User: The target is a thioredoxin from the Bacteroidota/Chlorobiota group.

Target sequence: MKNFRDLKNSNTPLLVDFWADWCQPCKMMQPILKEVKHHFGDKVNIIKVNVDKNQVAAGRYMIQNIPTIMIFKNGNTVFKQAGVMQSASLINELNKHIL

Starting minibinder: NKIANFFDREDFKEFIEEAEKKYPEFGKEAKKIYEYFAKNYSDEEVFKKFSKLFKKYEGEDEEFFGEFFEFFFFRIEIID

Predicted complex (target, then binder):
């Protein structure tokens, strides 16, 4: 059983893609996230969060532009960036937090 | 019904018991939403109503209610 709180607090890095149905650039992230997950397997967790269906969460993390990528490890925000990110950039960033 | 399975979880029941002790009005509203909307509405509608409820109380104890919402009602899609 997996929920956001447990994933965020895990030692396994958590990558979060904040998105919405009205966001055309957000569509680009799905295949990118699939590629990143294939690269790392169980060494990272990756989720998508729809901001319209999770307005409290979007407010809590001050999501103002989408897509926004956040990475958490051990309950801490270790990365936050608005805009589409390519697989190579995400892989490089996640590698900083493996271990 | 995914929402009904969520409410049967032991950790959810424990959290609701704690919340009702500290915030009796929250407990009343949460139970009302569960009993009425879970039986008569989609999971989407129930999540929206709970989101509004937690937003109402978020300012009073942001740590407690924020973590509860993130634990139980934060809808995520896992990439496998």

Advisor: All structures and binding effects discussed here are computed, not measured.

User: The first round gives the binder methionine in place of Ile16 and isoleucine in place of Phe74. The starting design has no reliable pose to show their contacts. Does the variant gain or lose affinity?

Advisor: It gains predicted affinity and becomes the template, the best design so far. Ile74, in a loop, rests against target Phe4 and Ala57, while Met16 makes no lasting contact. A smaller, branched side chain may suit that hydrophobic patch, though neither substitution is tested alone.

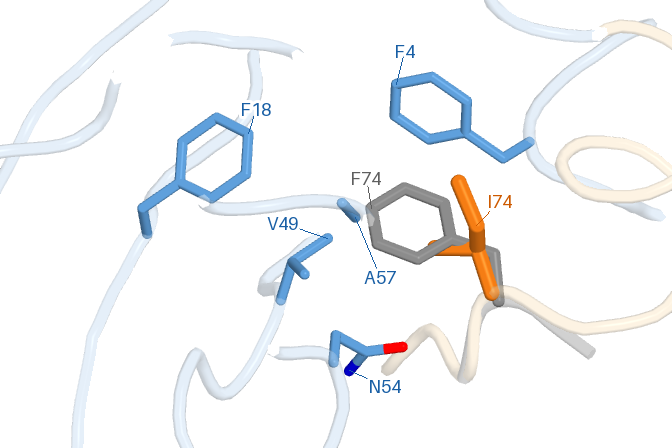
Isoleucine in place of Phe74 near target Phe4, Val49 and Ala57, with the old side chain gray, the new one orange and target residues blue. Throughout, dashed lines are the polar contacts of just the one model drawn; the description keeps to bonds found in a majority of the models.

User: Next is asparagine in place of Arg75, a loop residue that lies near target Lys53 and makes a backbone hydrogen bond to target Asn54. Predict the consequence for engagement.

Advisor: Probably weaker engagement, so Arg75 stays. The variant has no dependable pose. Removing a positive charge beside a lysine looks helpful, so the old contacts don't explain the loss.

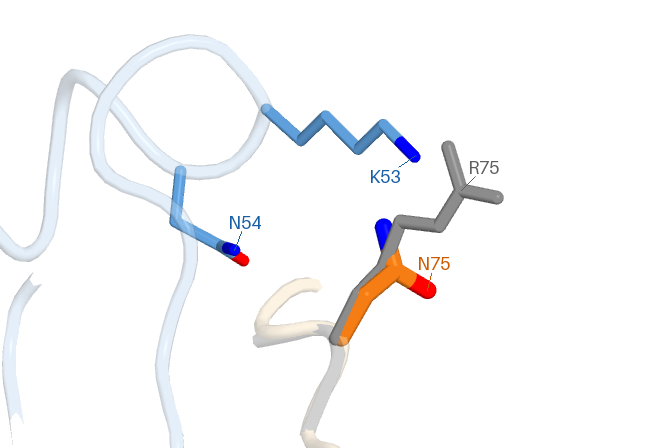
Asparagine in place of Arg75, beside target Lys53 and Asn54.

User: Now take leucine in place of Glu58 and lysine in place of Phe73. Glu58, in helix 3, forms a salt bridge with target Arg60; loop residue Phe73 grazes target Asn54. Is binding stronger or weaker?

Advisor: Much weaker, by prediction, and both are dropped. No convincing pose emerges. Removing an acid and adding a base may suit this positively charged surface poorly.

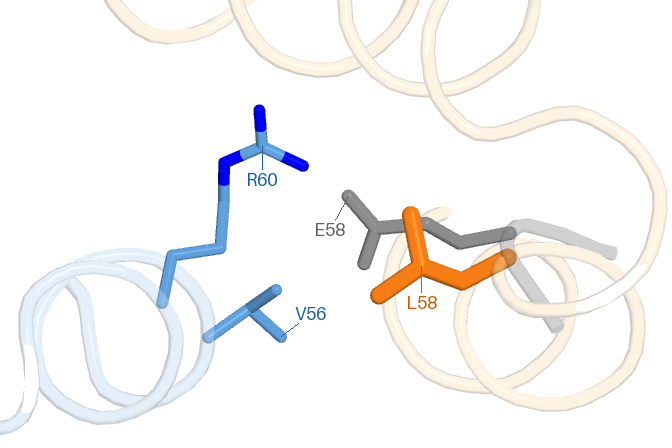
Leucine in place of Glu58, overlaid on the template's pose near target Val56 and Arg60.

User: This round puts tyrosine in place of both Glu67 and Arg75. Glu67, in helix 4, lies against target Arg5 in a salt bridge; Arg75 adjoins target Lys53 and Asn54. Does this compromise binding?

Advisor: Yes, predicted binding is compromised, and the template stands. The pose becomes uncertain. The missing charge pair may matter, but replacing Arg75 could also account for the loss.

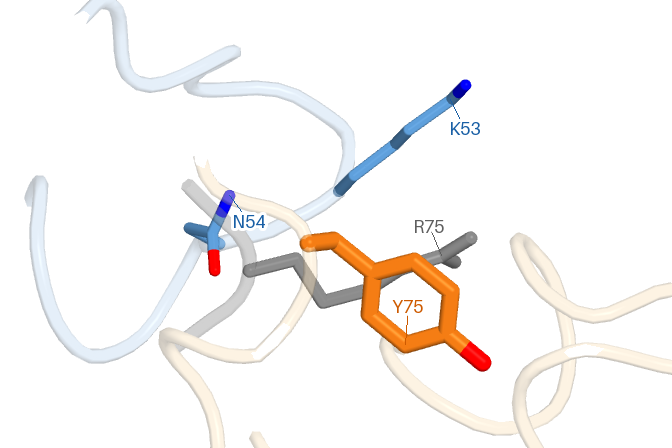
Tyrosine in place of Arg75, beside target Lys53 and Asn54.

User: Consider tryptophan in place of Glu70. This helix 4 residue touches target Phe4 and Arg5, forms salt bridges with Lys8 and Arg60, and hydrogen-bonds to Tyr61 and, backbone to backbone, Arg5. Is it correct that the variant outperforms the template?

Advisor: Incorrect; it is predicted to underperform badly and is discarded. It finds no reliable pose. A bulky, neutral ring probably cannot replace a carboxylate among so many polar partners.

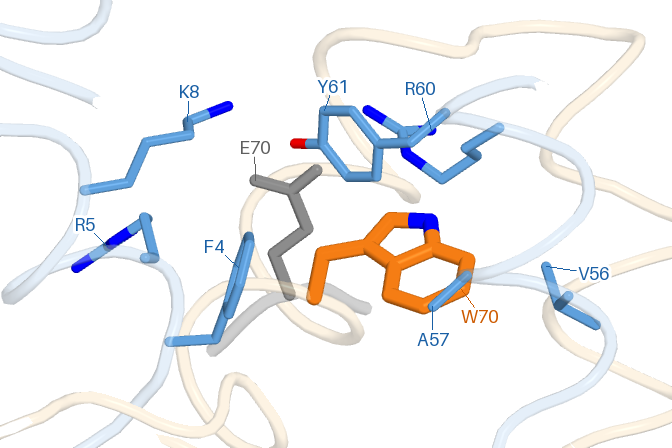
Tryptophan in place of Glu70, overlaid on the template's pose near target Phe4, Arg5, Lys8, Arg60 and Tyr61.

User: With aspartate in place of Glu70, amid those same partners, would the design bind better or worse than the template?

Advisor: Better, in the model, so Asp70 is adopted. It keeps both salt bridges and the hydrogen bonds, giving up only its packing against target Arg60. Binder Gly66 and Glu67 gain hydrogen bonds to target Arg60 and Asn9 respectively, and binder Phe69 meets target Ala57. The shorter acid may let the helix settle closer.

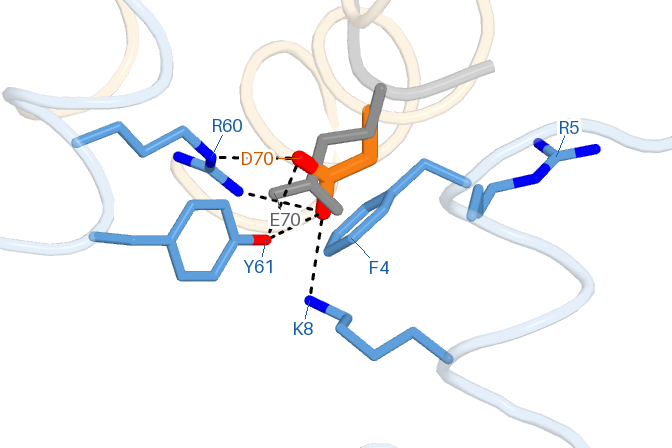
Aspartate in place of Glu70, among target Phe4, Arg5, Lys8, Arg60 and Tyr61.

User: Next comes arginine in place of Phe47, a helix 3 residue without stable target contacts. Is affinity gained or lost?

Advisor: Predicted affinity is lost, so Phe47 remains. Arg47 makes no stable contact either, but binder Ser51 and Lys55 leave target Val56, and binder Glu58 loses its bridge to target Arg60. The phenylalanine may help position the helix.

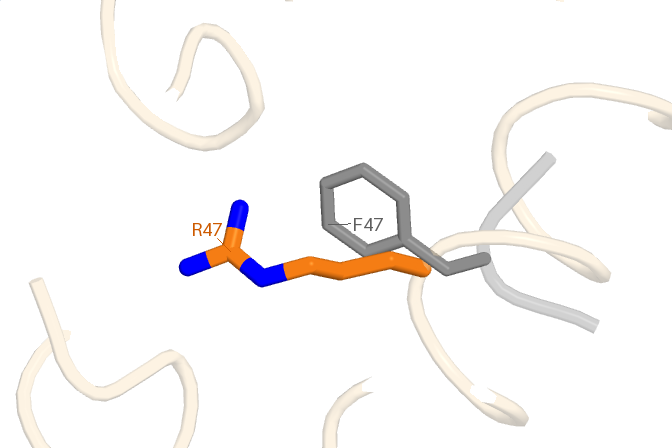
Arginine in place of Phe47, with no target residue near enough to draw.

User: Try arginine in place of Phe71 and leucine in place of Phe73. Phe71, in helix 4, leans on target Asn3 and Arg5; Phe73 brushes target Asn54. What happens to engagement?

Advisor: Probably stronger engagement, the prediction says, and both join the template. Arg71 touches target Arg5 despite their like charges, and Leu73 still brushes Asn54. Binder Glu67 trades its bond to target Asn9 for a renewed salt bridge with Arg5. That may help, but neither substitution can take sole credit.

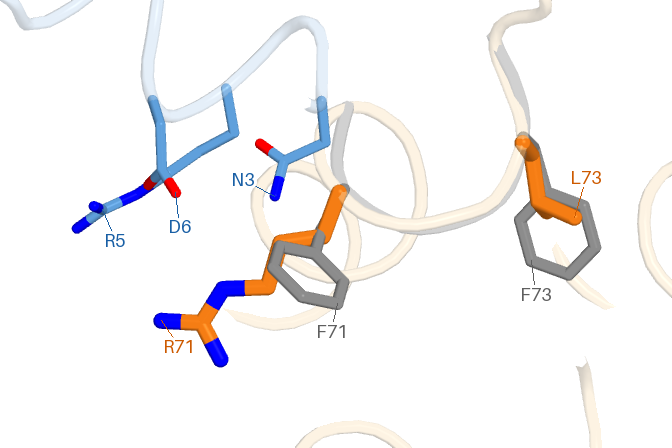
Arginine in place of Phe71 and leucine in place of Phe73, with target Asn3, Arg5 and Asp6.

User: Now take tyrosine in place of Asp70, which pairs with target Lys8 and Arg60, and aspartate in place of Ile76, a loop residue against target Asn3, Phe4 and Ile47. Stronger or weaker?

Advisor: Far weaker in the prediction; neither is kept. Tyr70 touches both basic residues but cannot form salt bridges, Asp76 retains only target Ile47, and binder Glu77 stops packing against target Lys48. Lost charge pairing and lost hydrophobic contact probably both contribute.

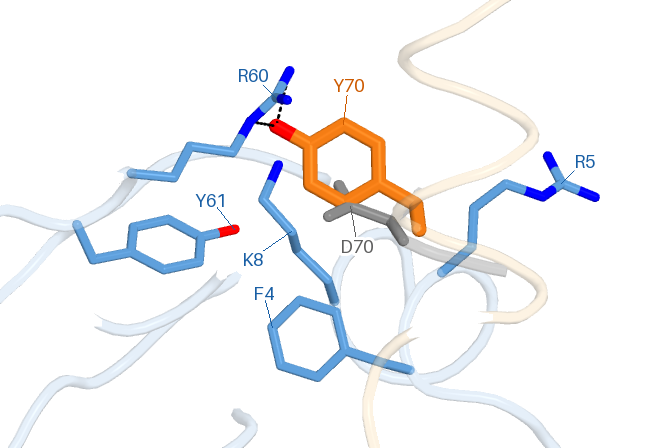
Tyrosine in place of Asp70, among target Phe4, Arg5, Lys8, Arg60 and Tyr61.

User: The next round has proline in place of Asp70 and threonine in place of Arg71. Both old residues touch target Arg5, and Asp70 also bonds to its backbone. Is binding compromised?

Advisor: Yes, severely, according to the model, so the template holds. No trustworthy pose remains. Proline removes the charge and may distort the helix, though threonine's share is unknown.

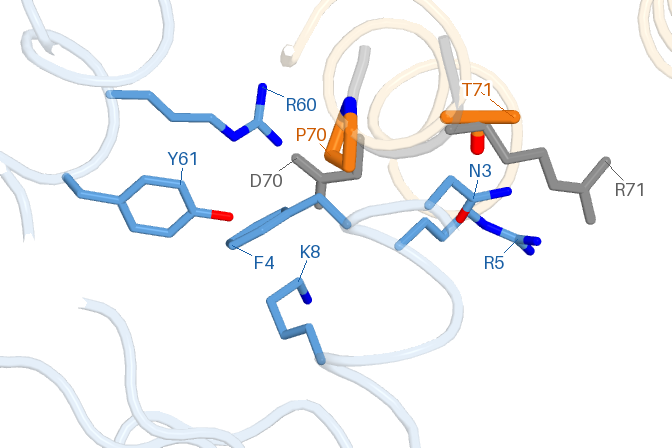
Proline in place of Asp70 and threonine in place of Arg71, near target Phe4, Arg5, Lys8 and Arg60.

User: Here the binder gets glutamine in place of Lys48, aspartate in place of Glu67, leucine in place of Phe69 and tyrosine in place of Ile76. Binder Lys48 has no steady partner. Glu67 pairs with target Arg5, Phe69 covers target Val56, Ala57 and Arg60, and Ile76 meets target Asn3, Phe4 and Ile47. Is it correct that this outperforms the template?

Advisor: Correct, as predicted binding goes, and all four carry forward. Gln48 makes no steady contact, Asp67 keeps the salt bridge, and Leu69 covers the same patch. Tyr76 lies against target Met1, Leu7 and Ile47 and hydrogen-bonds to the backbone of Lys2. Binder Glu62 replaces Glu58 in pairing with target Arg60. Tyrosine's mix of ring and hydroxyl may help, but its effect isn't isolated.

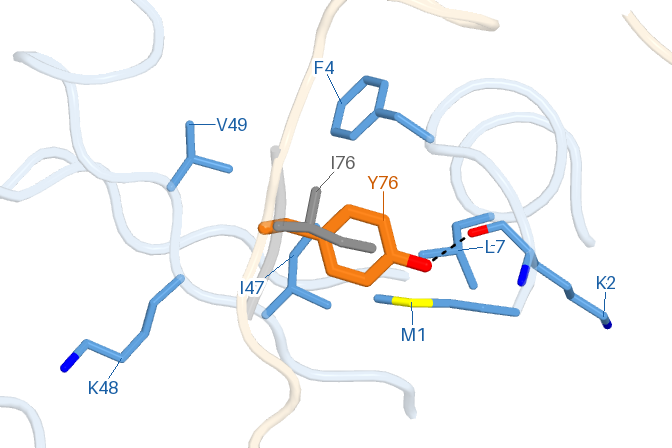
Tyrosine in place of Ile76, near target Met1, Lys2, Leu7 and Ile47.

User: Would tryptophan in place of Asp67, the salt-bridge partner of target Arg5, bind better or worse?

Advisor: Far worse, as modelled, so Asp67 stays. Trp67 rests on Arg5 without the charge pair, and new contacts from binder Arg71 to target Asn3 and Asp6 don't compensate. This position seems to prefer an acid to a large ring.

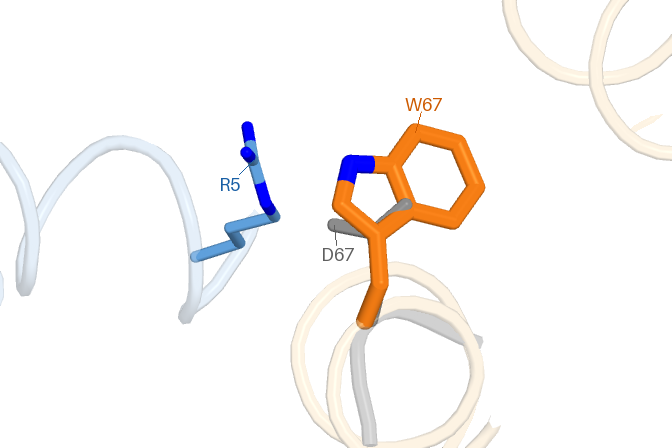
Tryptophan in place of Asp67, beside target Arg5.

User: Next are methionine in place of Leu69, which covers target Val56, Ala57 and Arg60, and valine in place of Glu77, a strand residue bonded backbone to backbone with target Lys48. Does affinity rise or fall?

Advisor: Computed affinity falls, and both are dropped. Val77 keeps the backbone bond, but Met69 and binder Ile74 lose target Ala57, and binder Phe54 and Lys55 lose target Val56. Despite some new contacts elsewhere, the hydrophobic fit appears to loosen.

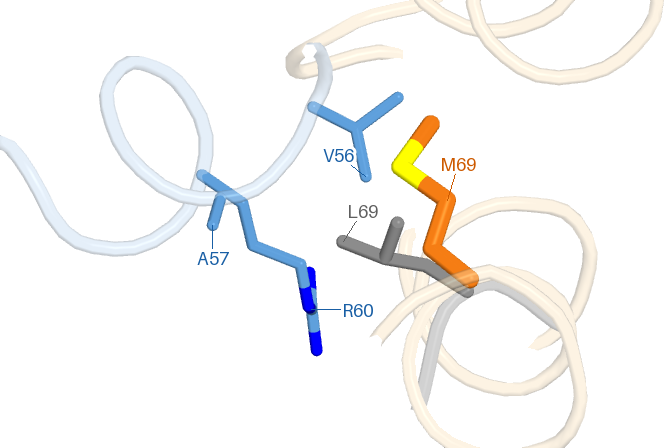
Methionine in place of Leu69, near target Val56, Ala57 and Arg60.

User: Take serine in place of Asp70, lysine in place of Arg71, glutamate in place of Arg75 and valine in place of Ile78. Asp70 engages target Phe4, Arg5, Lys8 and Tyr61; Arg71 touches target Arg5; Arg75 bonds to target Lys53 and Asn54; Ile78 skims target Met1, Ile46 and Ile47. Predict the effect on engagement.

Advisor: Probably much weaker engagement, and none is kept. There is no credible pose. The result fits the other losses of the acid at 70, though four simultaneous substitutions obscure the cause.

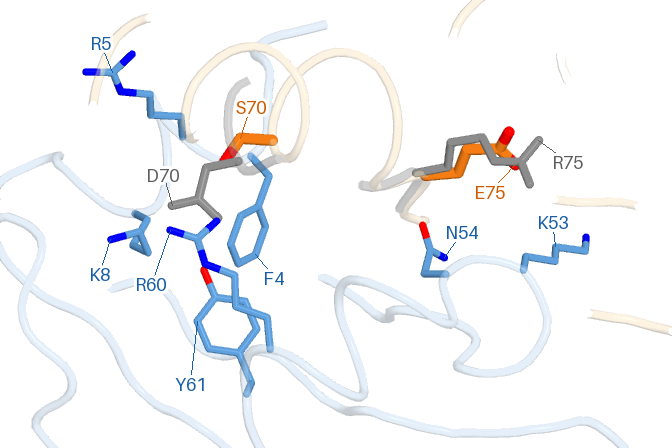
Serine in place of Asp70 and glutamate in place of Arg75, near target Arg5, Lys8, Lys53 and Asn54.

User: Now comes alanine in place of Glu62, the helix 4 partner of target Arg60, with arginine in place of Glu77, backbone-bonded to target Lys48. Stronger or weaker?

Advisor: Neither; predicted binding is about equal, and the template is unchanged. Ala62 only grazes Arg60, while Arg77 keeps the backbone bond despite the like charge nearby. Binder Ser51 gains contact with target Val56. The Glu62 salt bridge seems dispensable, and position 77 probably works mainly through its backbone.

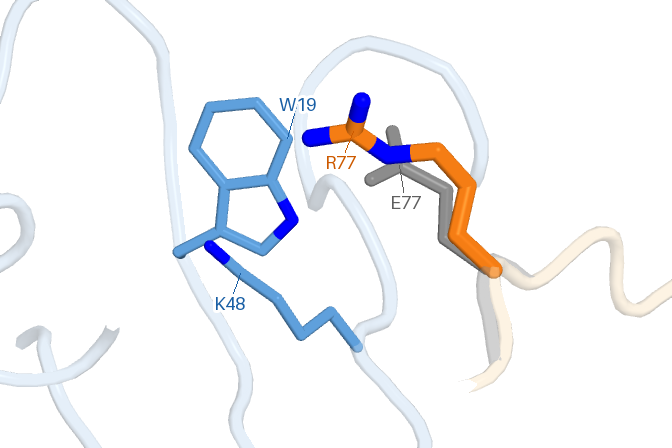
Arginine in place of Glu77, near target Trp19 and Lys48.

User: Does lysine in place of Arg9, a helix 1 residue with no lasting target contact, compromise binding?

Advisor: No, modelled binding is about the same, and the template keeps Arg9. Lys9 also lacks a steady partner, so a swap that preserves charge probably changes little.

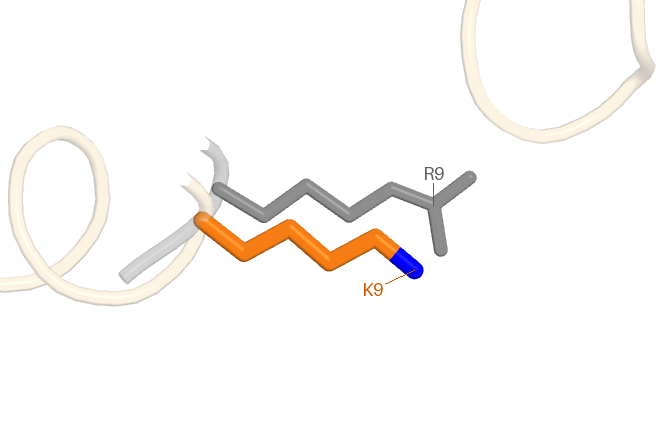
Lysine in place of Arg9, with no target residue close enough to show.

User: Ser51, in helix 3, lightly touches target Val56. Would alanine in place of Ser51 bind better or worse than the template?

Advisor: Better, by prediction, and it is adopted. Ala51 now sits against Val56, whose hydrophobic side chain likely favors a methyl group over a hydroxyl.

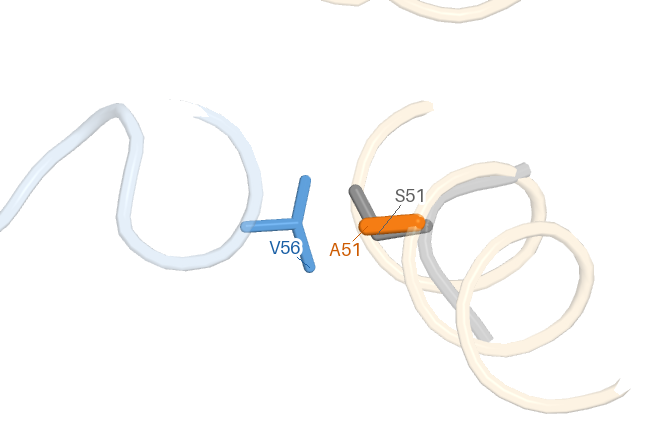
Alanine in place of Ser51, beside target Val56.

User: Which design is best overall?

Advisor: The template with Ala51, predicted to bind far better than the start and with a confidently modelled interface: NKIANFFDREDFKEFMEEAEKKYPEFGKEAKKIYEYFAKNYSDEEVFQKFAKLFKKYEGEDEEFFGDFLDRFLIRYEIID

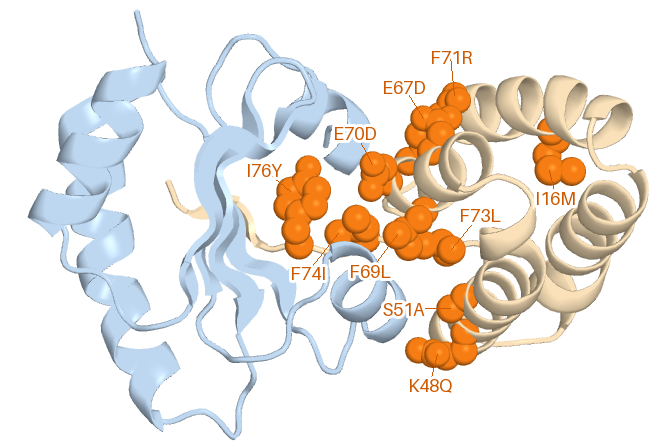
The final complex, with the target pale blue, the binder pale orange and side chains that differ from the start as orange spheres.

User: What does this target want from a binder?

Advisor: The predictions favor acids on helix 4 facing the target's basic residues. Binder Asp70 pairs with target Lys8, hydrogen-bonds to Tyr61 and does better than glutamate; binder Asp67 pairs with target Arg5.

They also favor close hydrophobic packing: binder Ala51, Phe54 and Leu69 around target Val56, Ile74 against target Phe4, Val49 and Ala57, and Tyr76 against target Met1, Leu7 and Ile47. Among these, only Ala51 is tested alone. Binder Glu77 and Ile79 add backbone bonds to target Lys48 and Ile46, and binder Arg75 is worth keeping beside target Lys53 and Asn54.

They argue against removing the acid at 70, placing large rings at 67 or 70, and putting arginine at binder position 47, which seems to support the interface indirectly.